Scientist: The target is a bacterial OmpR/PhoB-type domain-containing protein: MSMKDMDYQLHGFMIGKEIHFDIDNGRIYRLPASGTERSFIFGSIFFNGTMLQLFIYLLLHARHKKVTKDELLKNVWEENNLIPSTQRLWQVLNNLNKKLHLLGLPGDFILNMKGSGYIINYVDVTPIYYRISDLSLTSGREKE

The starting nanobody is: EVQLVESGGGLVQAGGSLRLSCVASGITLSGNILAWYRQPPGNERDWVATILDDYTYYADSVKGRFTVSRDNAKNTLYLQMNSLEPEDTATYYCWDQSNDIWGQGTLVTVSS

Computed backbone of the complex, before any changes:
Amino acid sequence: MSMKDMDYQLHGFMIGKEIHFDIDNGRIYRLPASGTERSFIFGSIFFNGTMLQLFIYLLLHARHKKVTKDELLKNVWEENNLIPSTQRLWQVLNNLNKKLHLLGLPGDFILNMKGSGYIINYVDVTPIYYRISDLSLTSGREKE
Amino acid sequence: EVQLVESGGGLVQAGGSLRLSCVASGITLSGNILAWYRQPPGNERDWVATILDDYTYYADSVKGRFTVSRDNAKNTLYLQMNSLEPEDTATYYCWDQSNDIWGQGTLVTVSS
Repeated sequence: MSMKDMDYQLHGFMIGKEIHFDIDNGRIYRLPASGTERSFIFGSIFFNGTMLQLFIYLLLHARHKKVTKDELLKNVWEENNLIPSTQRLWQVLNNLNKKLHLLGLPGDFILNMKGSGYIINYVDVTPIYYRISDLSLTSGREKE
Repeated sequence: EVQLVESGGGLVQAGGSLRLSCVASGITLSGNILAWYRQPPGNERDWVATILDDYTYYADSVKGRFTVSRDNAKNTLYLQMNSLEPEDTATYYCWDQSNDIWGQGTLVTVSS
């Protein structure tokens, strides 16, 4: 879901109340809880390359509609000048699911609807945006 | 104006059966990703089943015992629950994931 021409940039996602996916740094982590419980299961888990792009695509496009295998191969592999392969998609998804499990997310967070596609099978996923004018004032990000 | 209303919950003995209904008004369910979730007392919501068109998907804990279905003419989503166990005790919610709309829930209590 994109903002209108208000010059917003997607920064990441909150997953539930406690997990932050930081796209700029390619990392996901559980936020620390204050006081009475240990919220750190692990430190930051890093995504790279194709896994990062796959996860971004699923979080953007598969929360309210299915995303097909062919759509993933096109948008994550072909559009990035990579050779698409069903076997490679399954390997990357399997490894992505393992990382999500380490954070305590359920094994069906990304649901494989065999014969139909994939959905994010989790109710509490919220995109995080920064207004680009605020970024210019505080951090000076490159356009590219 | 747009709403989903669940019904069919109640008290049932272990081994028994119930059929839950979720009737939509103000929206059409046909073509949408539809799901059942349940929230056991004191716990988080757990996925139960999803239907899209004629394809159905189930959590491992209910596979073989529960069946999700849809009647487009009645704009109604169903959950047939067989061989109920005390662990199935929960408030059951229907969810139109395509429109992100929830019902208010129906309580199912399974006694041993």

Colleague: Every structure and effect on binding here is computed rather than measured.

Scientist: Numbering sequentially along each chain, what happens with methionine in place of the binder's Ile33, in CDR1, and glutamate in place of its Gln97, in CDR3?

Colleague: Ile33 rests against target Lys65 and Ile119, while Gln97 hydrogen-bonds with target Arg63, His64 and Ile120. Predicted affinity falls sharply. No reliable pose emerges, and neither change can be blamed alone.

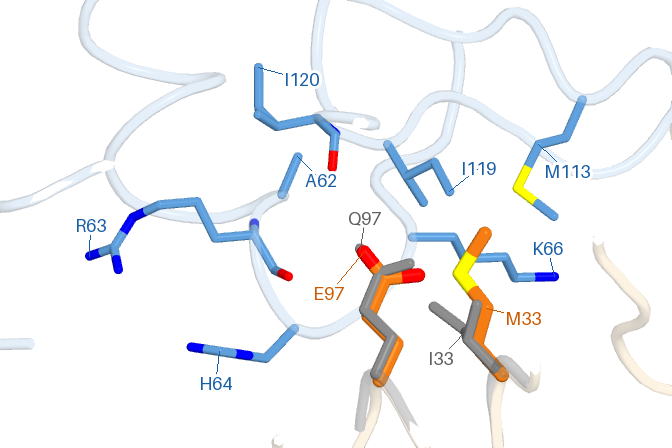
Methionine in place of Ile33 and glutamate in place of Gln97, overlaid on the earlier pose near target Arg63, His64 and Ile119, with old side chains gray, new ones orange and target residues blue. The close-ups each come from a single predicted structure, whose polar contacts are dashed; the description keeps to bonds found in a majority of the models.

Scientist: And asparagine in place of Asp100, in CDR3?

Colleague: Asp100 touches target His64. The change is computed to be unfavorable. The pose is uncertain, but the negative charge may suit this basic loop of the target.

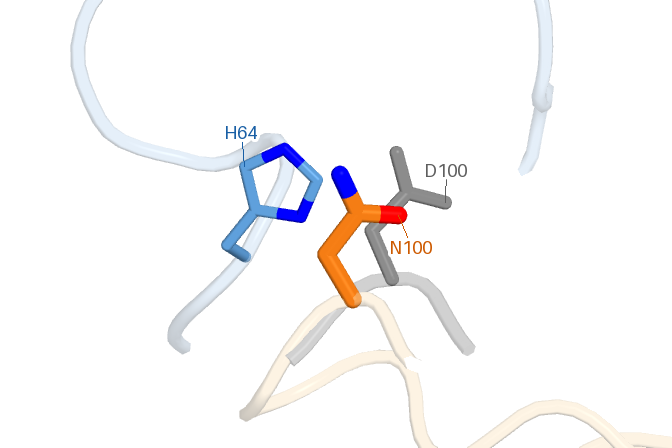
Asparagine in place of Asp100, beside target His64.

Scientist: What about valine in place of Tyr57, in CDR2?

Colleague: Tyr57 contacts target Met113 and hydrogen-bonds to the backbone of target Lys114. Predicted affinity rises, and this variant becomes the template for further changes. Valine meets target Leu111 and Met113, and binder Thr50 also reaches that methionine. A compact hydrophobic side chain probably fits this nonpolar stretch of strand better.

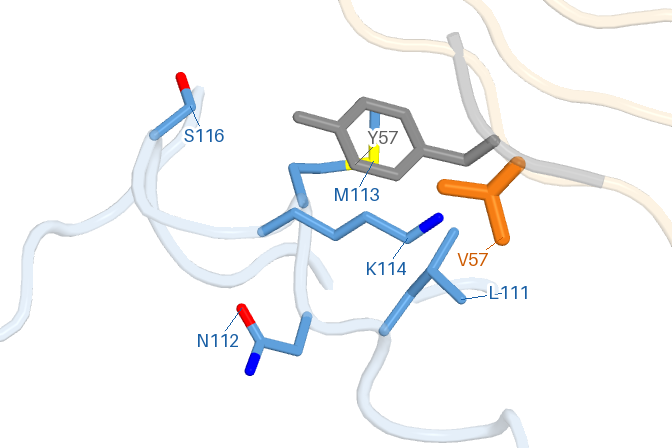
Valine in place of Tyr57, near target Leu111, Met113 and Lys114.

Scientist: In CDR3, how do phenylalanine in place of Trp95 and tyrosine in place of Gln97 fare together?

Colleague: Trp95 lies against target Val123. Gln97 bonds to the target backbone at Arg63 and Ile120, and through its own backbone to target His64. Predicted affinity rises greatly, and both changes enter the template. Phe95 keeps the Val123 contact. Tyr97 keeps the His64 bond and lies across target Asn121, Tyr122 and Val123, hydrogen-bonding to Asn121 and the Tyr122 backbone. Binder Thr50 and Ser98 gain hydrogen bonds to target Asn121 and the His64 backbone, respectively. The broader coverage may explain the gain, but the credit belongs to the pair.

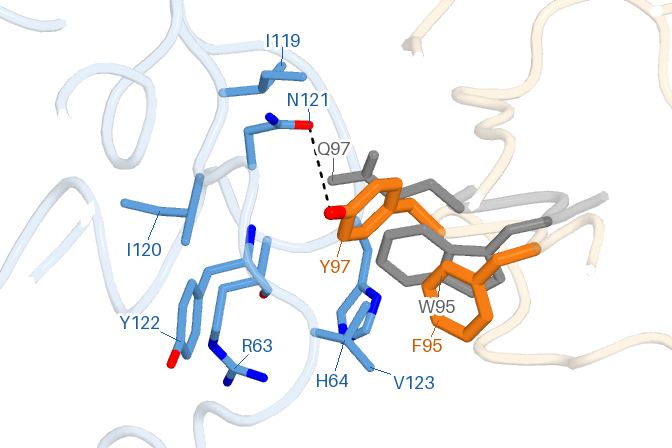
Phenylalanine in place of Trp95 and tyrosine in place of Gln97, near target His64, Asn121, Tyr122 and Val123.

Scientist: What does serine in place of Phe95 do?

Colleague: The ring covers target Val123. Replacing it is computed to be strongly unfavorable. There is no dependable pose, though serine is plausibly too small and polar to cover valine.

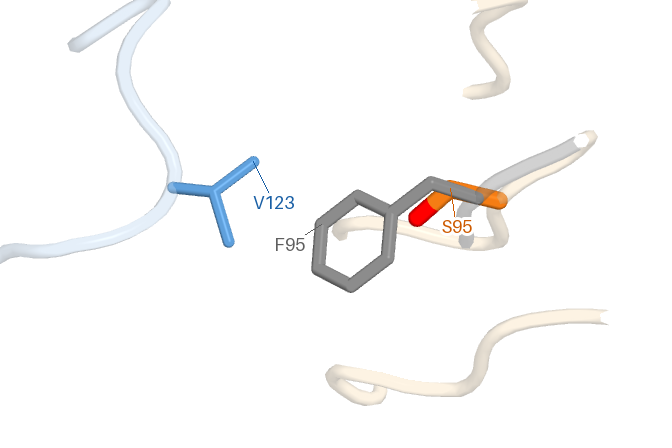
Serine in place of Phe95, overlaid on the earlier pose beside target Val123.

Scientist: And leucine in place of Ile33?

Colleague: Isoleucine touches target Lys65 and Ile119. Predicted affinity falls. Leucine retains only Ile119, and binder Tyr97 loses its packing against target Tyr122, suggesting that where the side chain branches matters.

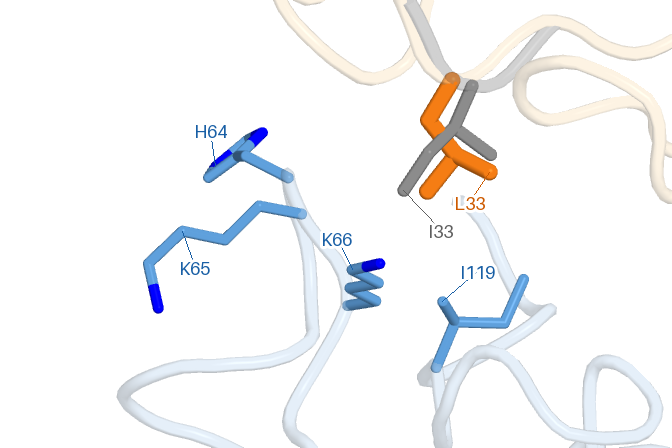
Leucine in place of Ile33, near target Lys65 and Ile119.

Scientist: How about phenylalanine in place of Ile33?

Colleague: Against the same isoleucine and its two contacts, predicted affinity falls steeply. The ring meets target His64 and Ile119. Binder Asp53 gains a salt bridge to target Lys66, but binder Ser98 loses its hydrogen bond. The extra bulk may disturb the fit along this target loop.

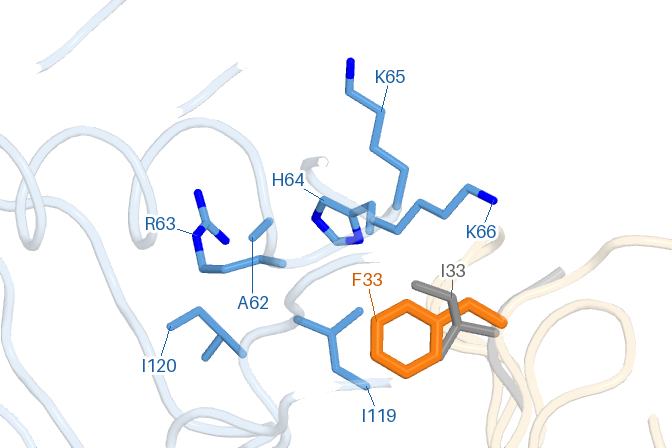
Phenylalanine in place of Ile33, near target His64, Lys65, Lys66 and Ile119.

Scientist: What follows from phenylalanine in place of Tyr55, in CDR2?

Colleague: Tyr55 sits against target Lys114 and Ser116. The change is computed to be unfavorable. Both contacts persist, so they don't explain the preference for the hydroxyl.

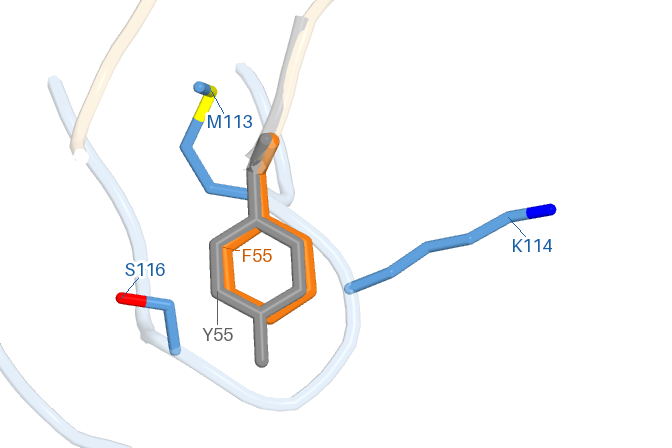
Phenylalanine in place of Tyr55, near target Lys114 and Ser116.

Scientist: And threonine in place of Tyr97?

Colleague: Tyrosine spans target Asn121 to Val123 and bonds to target His64. Predicted affinity falls a long way. Threonine keeps only the backbone bond to His64, and binder Thr50 and Ser98 lose their hydrogen bonds. It seems too short to cover the patch.

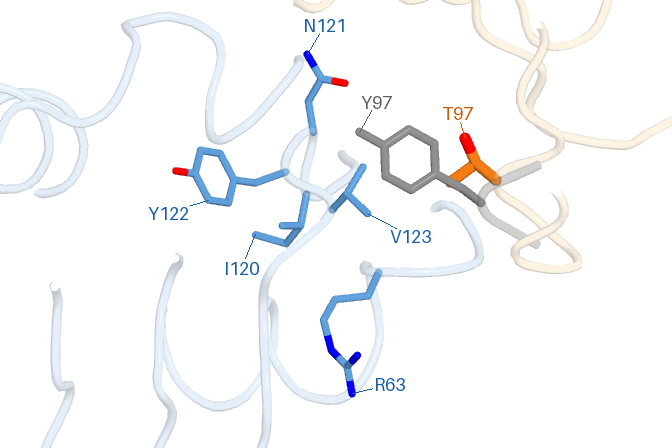
Threonine in place of Tyr97, near target Asn121, Tyr122 and Val123.

Scientist: What about valine in place of Ile51, in CDR2?

Colleague: Ile51 only grazes target Met113. The change is computed to be favorable and joins the template. Valine is equally peripheral, and binder Tyr97 loses its hydrogen bond to target Asn121, so the contacts leave the gain unexplained.

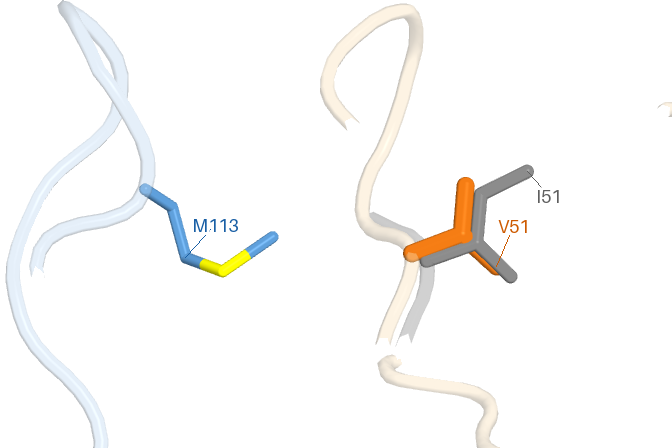
Valine in place of Ile51, near target Met113.

Scientist: Suppose a variant has threonine in place of Tyr55 and asparagine in place of Tyr97?

Colleague: Tyr55 contacts target Lys114 and Ser116, and Tyr97 still spans target Asn121 to Val123. Predicted affinity falls. Thr55 touches target Met113 instead, while Asn97 retains just its backbone bond to target His64. Losing either ring could contribute.

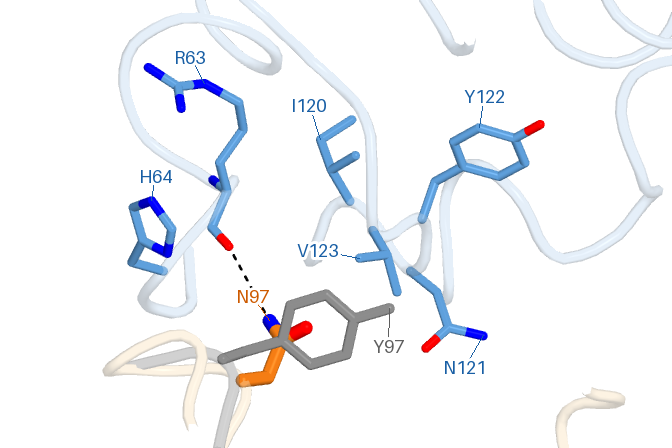
Asparagine in place of Tyr97, near target His64, Asn121, Tyr122 and Val123.

Scientist: How does phenylalanine in place of Tyr55 fare on this template?

Colleague: Tyrosine's partners remain target Lys114 and Ser116. The change is again computed to be unfavorable. Phenylalanine keeps both and adds target Gly115, so lost contacts aren't the explanation. Perhaps the hydroxyl suits these polar surroundings.

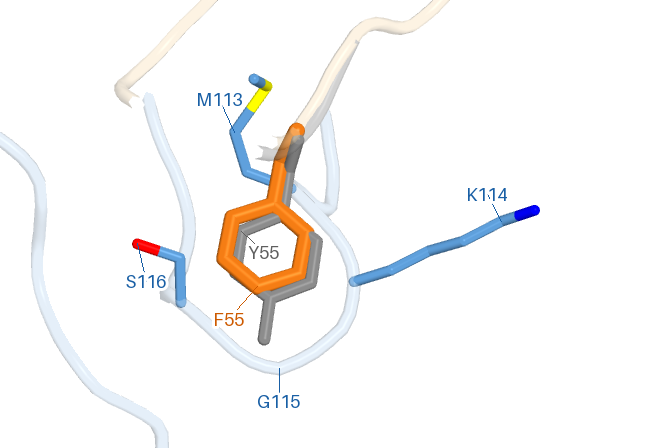
Phenylalanine in place of Tyr55, near target Lys114, Gly115 and Ser116.

Scientist: And serine in place of Leu52, in CDR2?

Colleague: Leu52 leans on target Lys66. Predicted affinity is essentially unchanged, and the template keeps leucine. Serine maintains the contact and adds a hydrogen bond to that lysine. Binder Tyr97 regains its bond to target Asn121, while binder Tyr55 loses target Ser116. These effects may cancel.

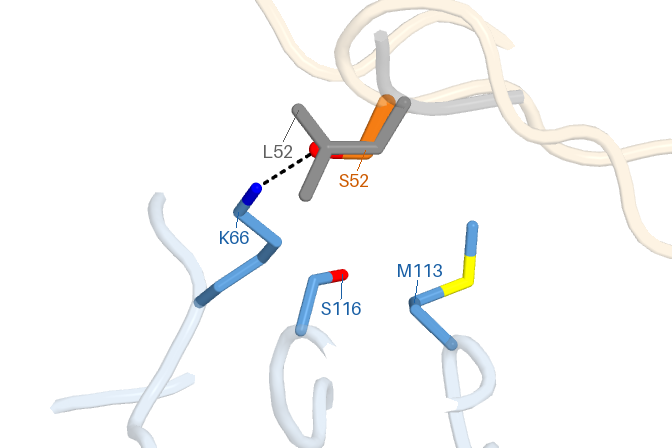
Serine in place of Leu52, near target Lys66, Met113 and Ser116.

Scientist: What does glutamate in place of Ser98 do in CDR3?

Colleague: Ser98 hydrogen-bonds to the backbone of target His64. Predicted affinity falls markedly, with no trustworthy pose. Despite the basic residues nearby, glutamate may be too long, and it lacks serine's hydrogen-donating hydroxyl.

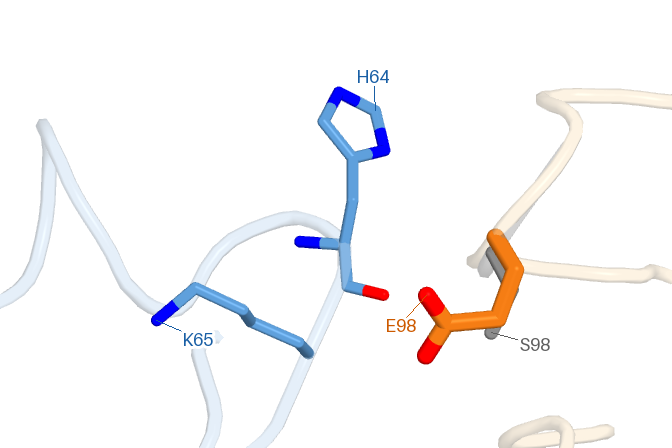
Glutamate in place of Ser98, overlaid on the earlier pose near target His64 and Lys65.

Scientist: And tyrosine in place of Ile33?

Colleague: Ile33 still meets target Lys65 and Ile119. The change is computed to be highly unfavorable. The binder cannot be placed reliably, but as with phenylalanine, a ring probably fits poorly here.

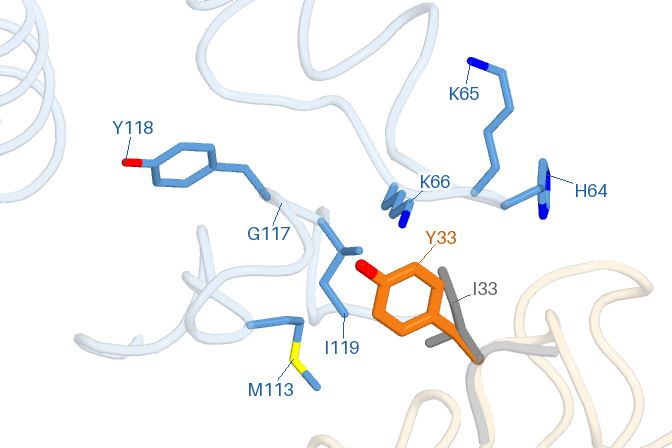
Tyrosine in place of Ile33, overlaid on the earlier pose near target His64, Lys65 and Ile119.

Scientist: What about proline in place of Tyr55?

Colleague: The tyrosine lies along target Lys114 and Ser116. Predicted affinity falls sharply. Proline keeps only Lys114, and binder Asp100 loses target His64. Besides removing the aromatic ring, proline may distort CDR2 by constraining its backbone.

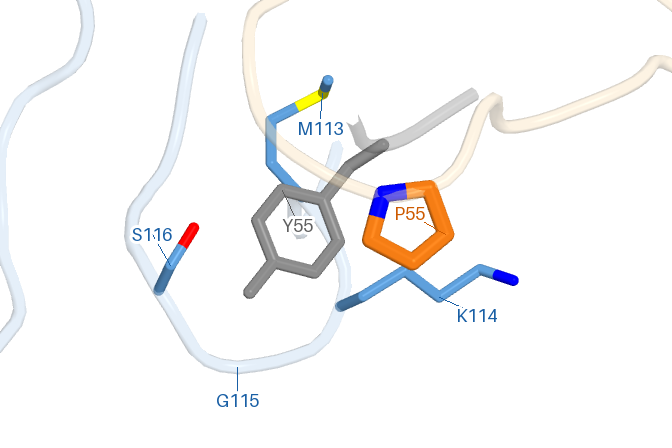
Proline in place of Tyr55, near target Lys114 and Ser116.

Scientist: Which design comes out best overall?

Colleague: The one with valine in place of both Ile51 and Tyr57, phenylalanine in place of Trp95 and tyrosine in place of Gln97. Its interface is confidently modelled, and its predicted affinity is far above the starting design's: EVQLVESGGGLVQAGGSLRLSCVASGITLSGNILAWYRQPPGNERDWVATVLDDYTVYADSVKGRFTVSRDNAKNTLYLQMNSLEPEDTATYYCFDYSNDIWGQGTLVTVSS

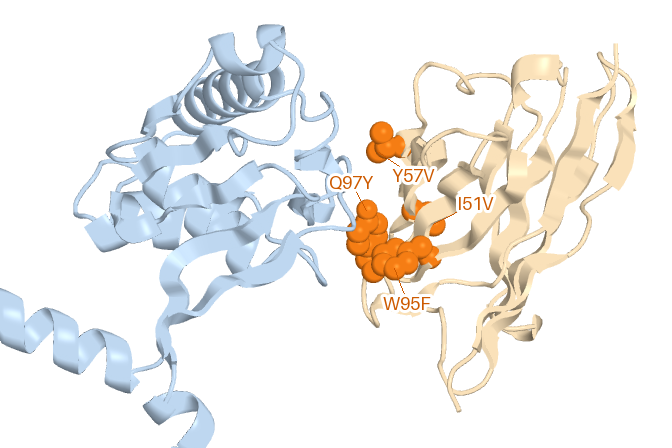
The whole final complex, with the target pale blue, the binder pale orange and side chains that differ from the start as orange spheres.

Scientist: So what does this target want from a binder?

Colleague: The predictions favor aromatic residues at binder positions 95 and 97, covering target Asn121 to Val123, and tyrosine at 55, against target Lys114 and Ser116. They prefer compact, branched hydrophobic side chains elsewhere: binder Val57 against target Leu111 and Met113, binder Ile33 against target Lys65 and Ile119, and, for unclear reasons, binder Val51. Beside target His64, they favor keeping binder Ser98 and Asp100, while binder position 52 accepts leucine or serine. Binder Tyr37, Trp47, Thr50 and Trp102 also make contact, though no variant tests them.

To preserve predicted affinity, the binder should avoid rings or leucine at 33, phenylalanine or proline at 55, small polar residues at 95 or 97, glutamate at 98 and asparagine at 100.